User: The target is PCu(A)C, a copper chaperone from Sphingomonadaceae, and the binder is a 67-residue minibinder.

Target: MLKAAATALALGTAMTLAACGQDAELRVDKGWVKLAAVPDRPAAAYFTIHGGDKADHLVDVGTDVAIRTEMHETSQAGGMSHMAKIEGGLDVPARAKIAFEPGGKHVMLFNVNPGIKPGSKVTLTFTFSSGEQIQYDALAYAAGDTAPMHGDKK

Starting binder: DDEDFLSRIGPLWSPDLDMLLFSYVDEDGDEDPYSREEIIEYLKKKGVDEEKVRKKLEELEEEYERR

Folding the sequences together gives this model.
């Protein structure tokens, strides 16, 4: 069981040509759930979608711990807060970075199972029109907690 | 009539804004979110008495707070 020592790096030129065709993968990171302070209130899910090599369309973001979910976007104009439902899903261009962050796009989770507490794992399922499906295990946070940041685990 | 419009208003908590908003279900069954002032303006443009809208919202806000 010998790893061929791929040491002929004197040929780095060839590696930078065809081998540098690094495929972008459709993926999700930075997912987390903001729980409601009162059980009857909706929770919010946040995350970042990274588009792959081909454009796709996000049809649904769901979870087994909520009765239903809806994609929404918050905005502010003229000193007024506005929230709109994202109908018909969301386009994900090739190699795009689409953030769902507080004050912007988010997924509302209705009637979250009361057994879900801060620190619980909430599995989010992303369904795309291409047939791709991604599951991401997001951590739940209490309503007053600070959202997780890059490299900030605790 | 006004009562039909008012009956379509429901409470909708925004976890993103940490505040109570409202939902409205139109004649086609589509449900959309509205801030307090947005739903007032929306129904006012439909000819609903603004005072009745405000009273309905106050009732919903009071009921929601008790829960």

Where is the site?

Expert: It lies mostly on the target's strands, including Lys34, Tyr46, Met83 and Met108, and extends to loop residues such as Arg41 and Pro42. All structures and binding effects here are computed, not measured, and may be mistaken.

User: Which direction does binding move with binder proline 33 to phenylalanine?

Expert: Downward, in the prediction. In the binder's third strand, Pro33 rests against target Met83 and Ala84. Phenylalanine reaches His72 and adds backbone hydrogen bonds, but leaves Ala84, and binder Glu31 loses its backbone hydrogen bond to target Lys85. Proline may hold this strand in a better position.

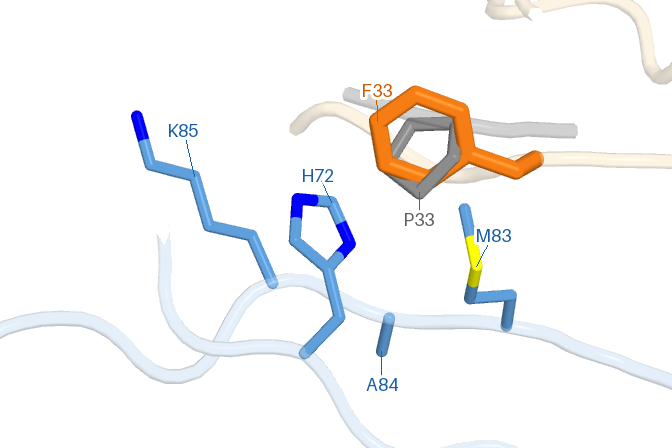
Proline 33 to phenylalanine near target His72, Met83, Ala84 and Lys85, with the old side chain gray, the new orange and target residues blue. In every panel, a dashed line is a polar contact in that particular model; a bond that most other predictions lack is treated as absent in the text.

User: How would proline 15 to isoleucine, with proline 33 to leucine, change engagement?

Expert: Predicted engagement weakens sharply, leaving no reliable pose. The binder's loop residue Pro15 normally nestles against target Pro42, Ala43, Ala44 and Met108, its backbone hydrogen-bonding to Lys34. Losing either rigid ring could be responsible.

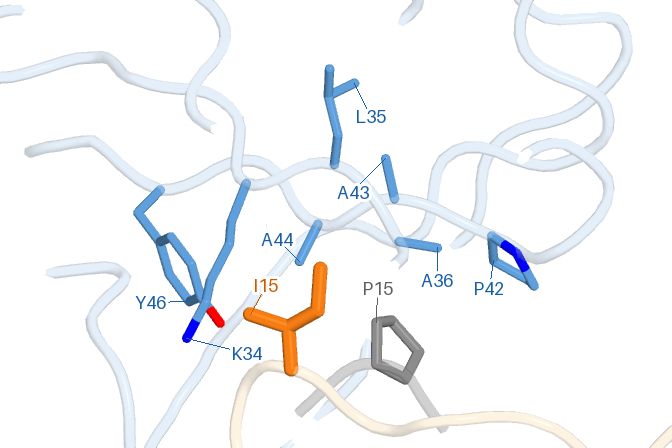
Proline 15 to isoleucine near target Lys34, Pro42, Ala43 and Ala44.

User: Does tryptophan 13 to phenylalanine, with serine 35 to proline, make a better binder?

Expert: No, a far worse one is predicted, with no dependable placement. Trp13, in the binder's first strand, lies against target Arg41 and Pro42, while loop residue Ser35 only grazes target Ser81. A smaller ring or a constrained loop might each hurt.

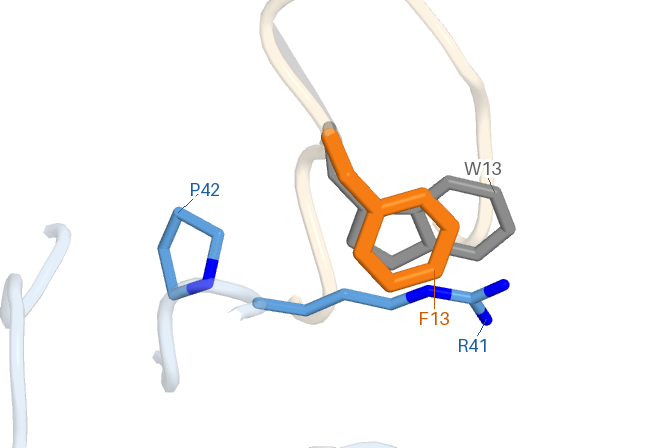
Tryptophan 13 to phenylalanine, overlaid on the earlier pose, beside target Arg41 and Pro42.

User: What does tyrosine 64 to glutamate do to the strength of the complex?

Expert: It strengthens the modelled complex, and this design becomes the current lead. In the binder's third helix, Tyr64 leans on target Arg41, whereas glutamate forms a salt bridge with it, the likely source of the gain. Binder Leu12 also picks up target Met108, and binder Arg67 meets target Asp40.

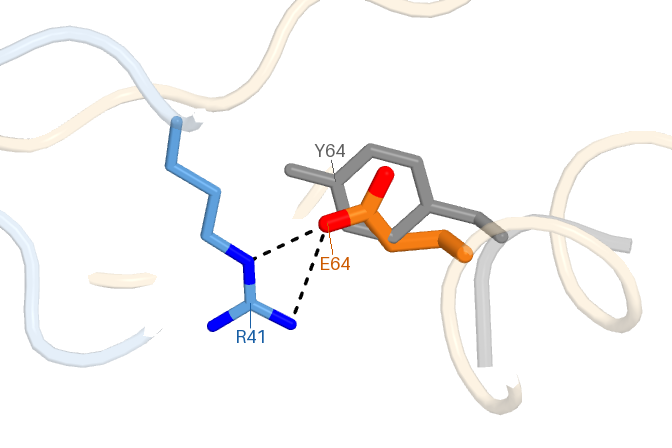
Tyrosine 64 to glutamate beside target Arg41.

User: Which way does binding move with glutamate 38 to lysine and glutamate 64 to alanine?

Expert: Steeply downward, by prediction. Glu38, in the binder's second helix, hydrogen-bonds to target His82, which lysine hardly reaches. Alanine meanwhile gives up the Arg41 salt bridge. Two polar links vanish together, so their costs cannot be separated.

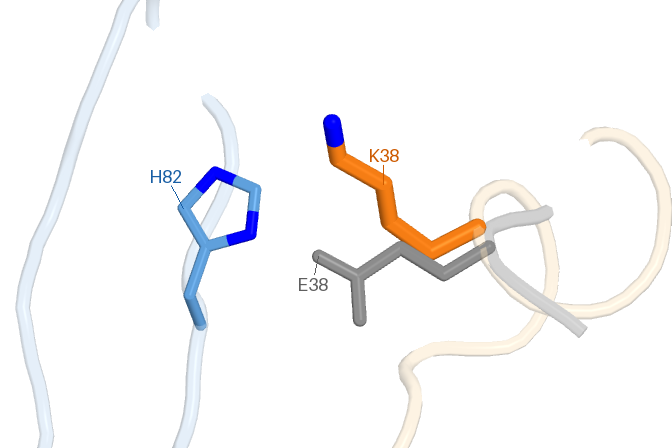
Glutamate 38 to lysine beside target His82.

User: How would glutamate 64 to lysine alone change engagement?

Expert: It is expected to weaken it. Lysine only brushes target Asp40 and Arg41, and binder Arg67 stops resting on Asp40. A positive side chain cannot replace the salt bridge to an arginine.

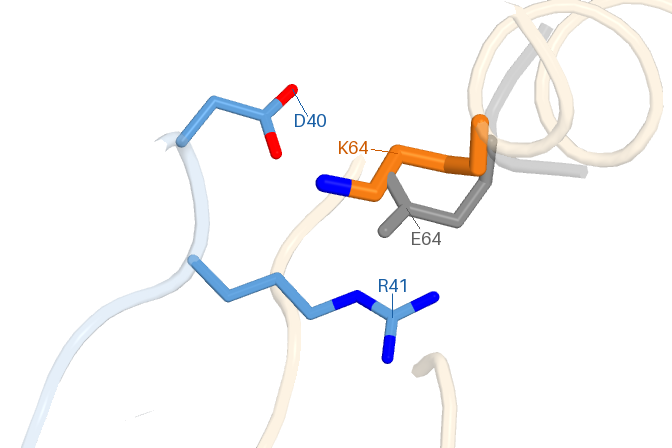
Glutamate 64 to lysine near target Asp40 and Arg41.

User: Does leucine 21 to valine, with glutamate 38 to asparagine, improve the binder?

Expert: Yes, it is predicted to, and both mutations join Glu64 in the current lead. In the binder's second strand, valine keeps leucine's contact with target Met83. Asn38 retains the His82 hydrogen bond and adds one to the backbone of target Ser81. Binder Pro33 gains target His72, while a few other packing contacts lapse. Neither mutation can be credited alone.

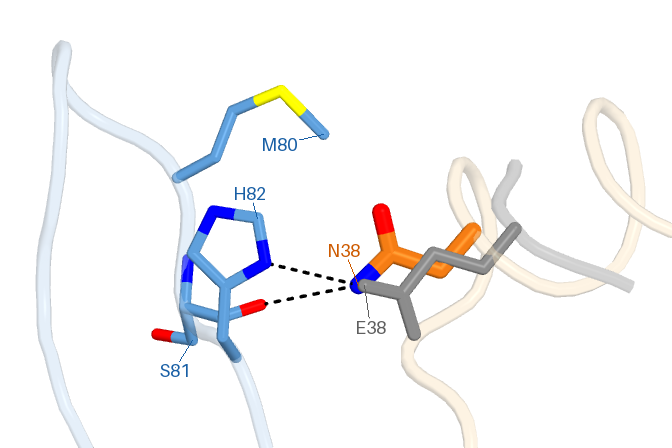
Glutamate 38 to asparagine near target Met80, Ser81 and His82.

User: What does glutamate 64 to methionine do to the complex?

Expert: It weakens it in the model. Uncharged methionine scarcely meets target Arg41, so that salt bridge goes, as does one between binder Arg67 and target Asp40. Negative charge seems to matter more here than a long side chain.

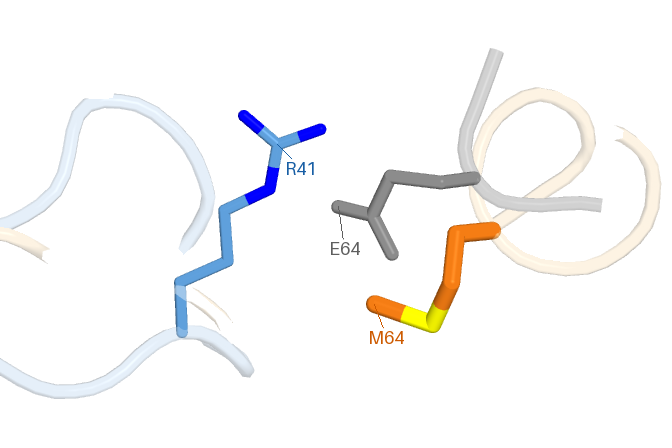
Glutamate 64 to methionine beside target Arg41.

User: Where does binding go with valine 21 to methionine and proline 33 to aspartate?

Expert: Far downward, the prediction says. Binder Met21 contacts target His82 instead of Met83. Asp33 gains a backbone hydrogen bond with Met83 but loses His72 and Ala84. Binder Glu31 and Asn38 also lose their bonds to target Lys85 and His82. Either mutation might drive this rearrangement.

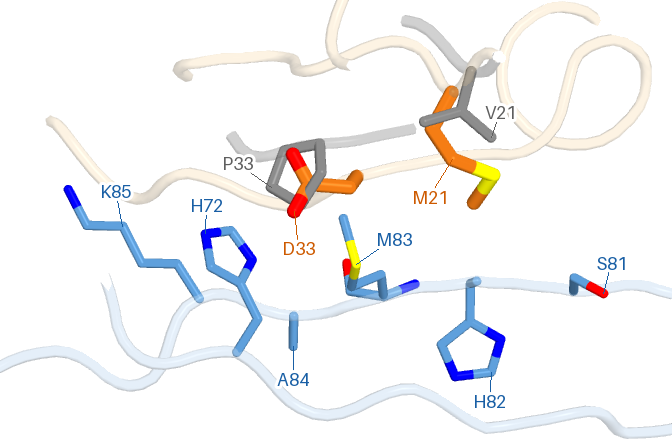
Proline 33 to aspartate and valine 21 to methionine near target His72, His82, Met83 and Ala84.

User: How would tryptophan 13 to glutamine, with glutamate 31 to tyrosine, affect engagement?

Expert: Modelled engagement falls greatly, and no credible pose emerges. Glutamine lacks the broad ring that covers target Arg41 and Pro42. Glu31, in the binder's third strand, bonds to target Lys85 through its backbone, which tyrosine could in principle preserve, but this step cannot assign the loss.

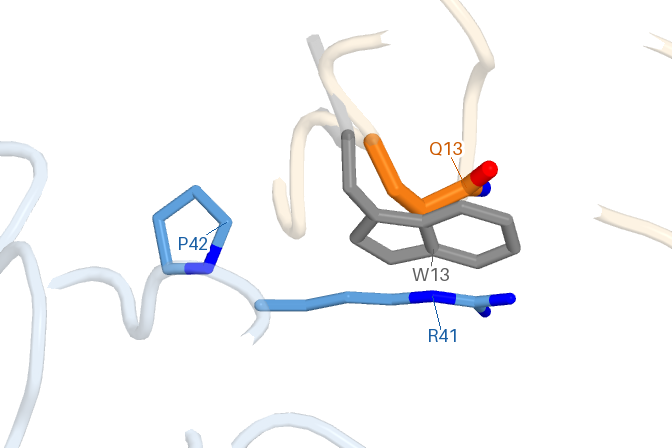
Tryptophan 13 to glutamine beside target Arg41 and Pro42.

User: Does asparagine 38 to threonine make this a better binder?

Expert: No, it is predicted to be about the same, and the current lead keeps asparagine. Threonine loses the hydrogen bonds to target Ser81 and His82, while binder Ser35 settles against Ser81. Those bonds may be dispensable, or the new contact may compensate.

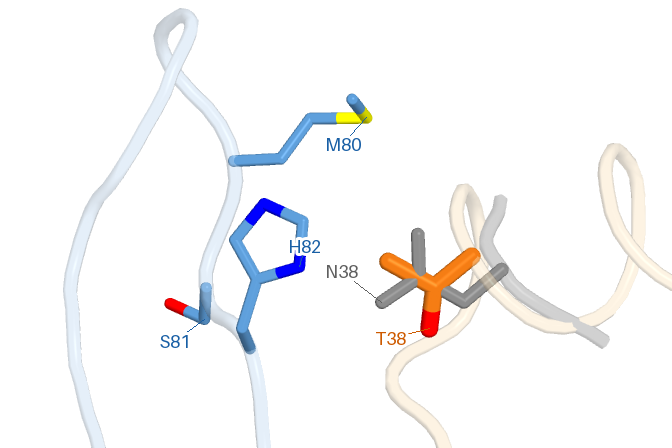
Asparagine 38 to threonine near target Met80, Ser81 and His82.

User: What do leucine 17 to glutamate and glutamate 64 to glutamine do to the complex?

Expert: They weaken it severely in the prediction, leaving its arrangement uncertain. The binder's loop residue Leu17 normally sits against target Thr74. This step puts a charge at that packing contact and removes the charge that pairs with target Arg41, and either could be costly.

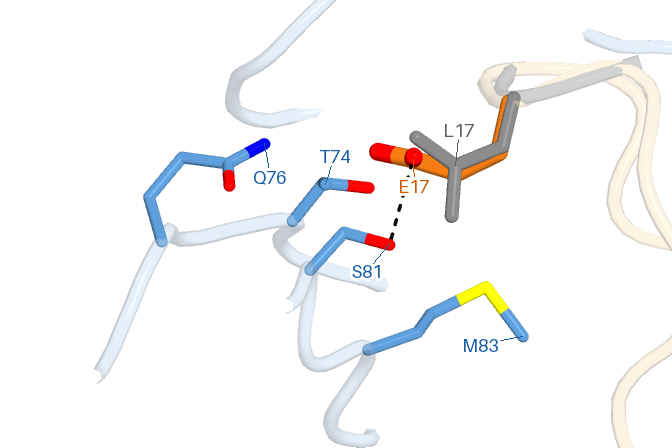
Leucine 17 to glutamate near target Thr74, Gln76, Ser81 and Met83.

User: Which direction does binding take with leucine 17 to isoleucine and tyrosine 34 to phenylalanine?

Expert: Sharply downward, as computed, with no trustworthy pose. Isoleucine changes the branching next to target Thr74, and phenylalanine removes a hydroxyl from a third-strand residue that hardly touches target Met83. The contacts do not explain so large a loss from such conservative mutations.

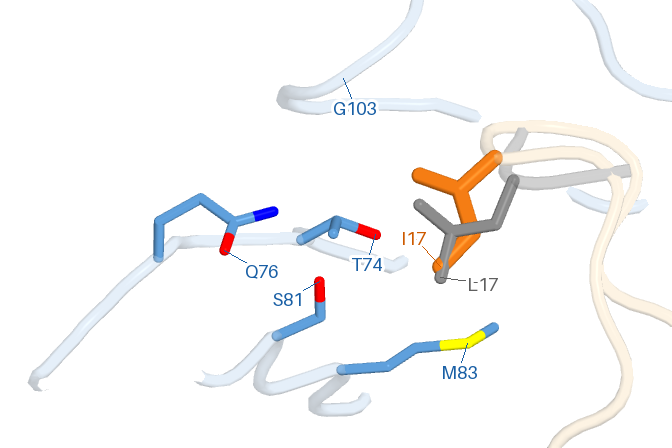
Leucine 17 to isoleucine near target Thr74, Ser81, Met83 and Gly103.

User: How would tryptophan 13 to phenylalanine by itself change engagement?

Expert: It weakens predicted engagement. Phenylalanine still meets target Arg41 but loses Pro42, suggesting that the larger ring is needed to span both. The milder drop hints that serine 35 to proline contributes to the earlier paired loss, though the parent designs differ.

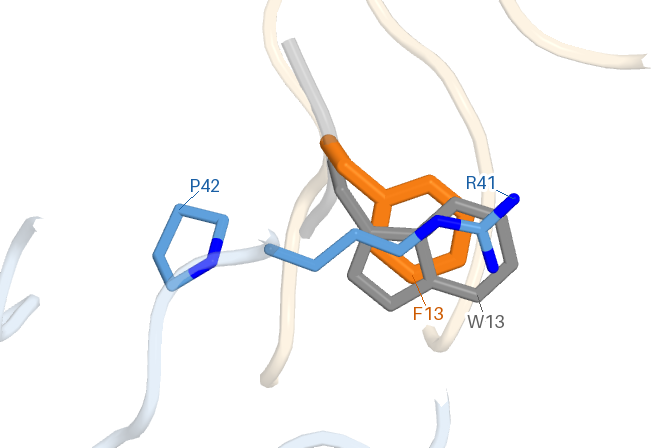
Tryptophan 13 to phenylalanine beside target Arg41 and Pro42.

User: Does tryptophan 13 to lysine, with proline 15 to methionine, give a better binder?

Expert: No, a much worse one is expected, without a convincing pose. Lysine brings positive charge toward target Arg41, and flexible methionine replaces the compact ring against target Ala43, Ala44 and Met108. Both plausibly disturb this patch.

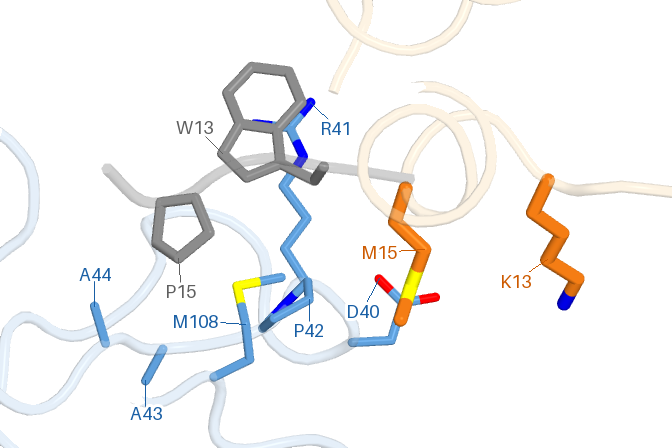
Proline 15 to methionine and tryptophan 13 to lysine, overlaid on the earlier pose, near target Arg41, Pro42, Ala44 and Met108.

User: What do aspartate 16 to serine and glutamate 37 to valine do to the complex's strength?

Expert: They greatly reduce its predicted strength, and no reliable placement remains. The binder's loop residue Asp16 hydrogen-bonds to target Tyr46, Thr74 and the Gly103 backbone, a network serine is probably too short to keep. Glu37, in the second helix, lies against target Met80, so its replacement may contribute too.

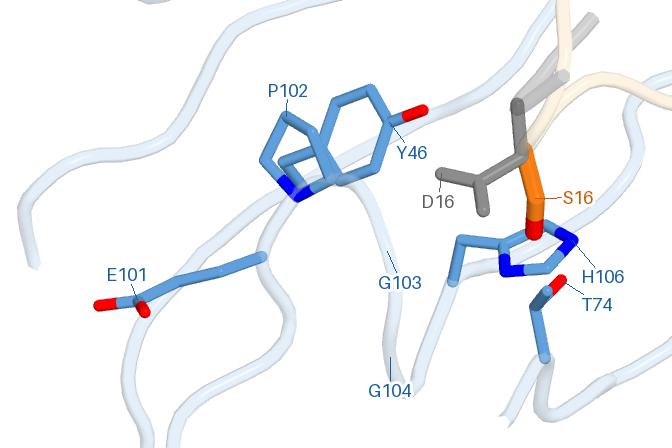
Aspartate 16 to serine, overlaid on the earlier pose, near target Tyr46, Thr74, Gly103 and His106.

User: Which way does binding move with proline 33 to glutamine?

Expert: Far downward, in the model. Glutamine adds hydrogen bonds to the backbone of target Met83, Ala84 and Lys85, but loses His72. Binder Glu31 gives up its Lys85 bond and sits near the like-charged target Glu87, and binder Glu37 leaves target Met80. As with phenylalanine and aspartate, new backbone bonds apparently cannot make up for the disturbed strand.

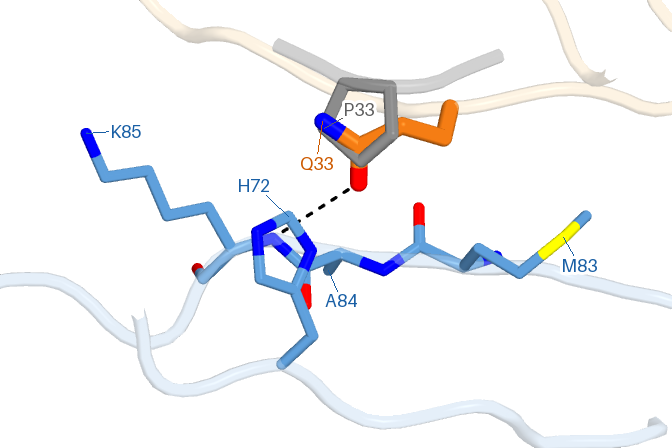
Proline 33 to glutamine near target His72, Met83, Ala84 and Lys85.

User: Which design comes out best overall?

Expert: The current lead, predicted to bind better than the start and with a confidently modelled interface. It carries leucine 21 to valine, glutamate 38 to asparagine and tyrosine 64 to glutamate.

Final binder: DDEDFLSRIGPLWSPDLDMLVFSYVDEDGDEDPYSRENIIEYLKKKGVDEEKVRKKLEELEEEEERR

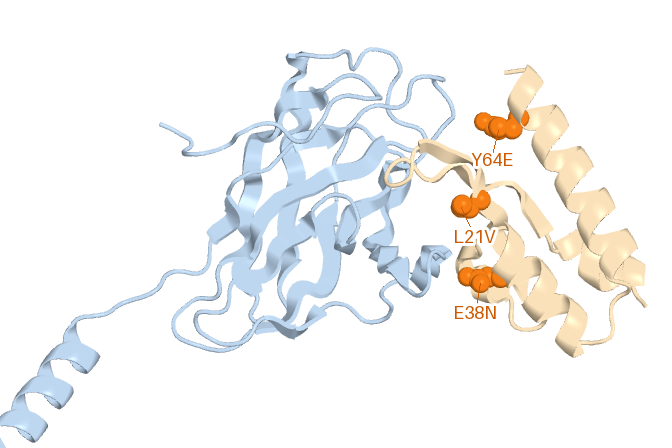
The whole final complex, with the target pale blue, the binder pale orange and side chains that differ from the start as orange spheres.

User: What does this target want from a binder?

Expert: The predictions favor glutamate at binder position 64 to pair with target Arg41, tryptophan at 13 to cover Arg41 and Pro42, and proline at 33 against His72, Met83 and Ala84. Single mutations support each of these.

They also favor keeping the binder's loop of Pro15, Asp16 and Leu17, which offers a compact ring, a hydrogen-bonding carboxylate and a nonpolar contact, although those positions change only in paired mutations. Valine at 21 suits target Met83 in combination with Asn38, and position 38 accepts asparagine or threonine about equally.

They disfavor a positive or neutral side chain at 64, a smaller ring at 13, and trading Pro33 for extra hydrogen bonds at the expense of the link between binder Glu31 and target Lys85.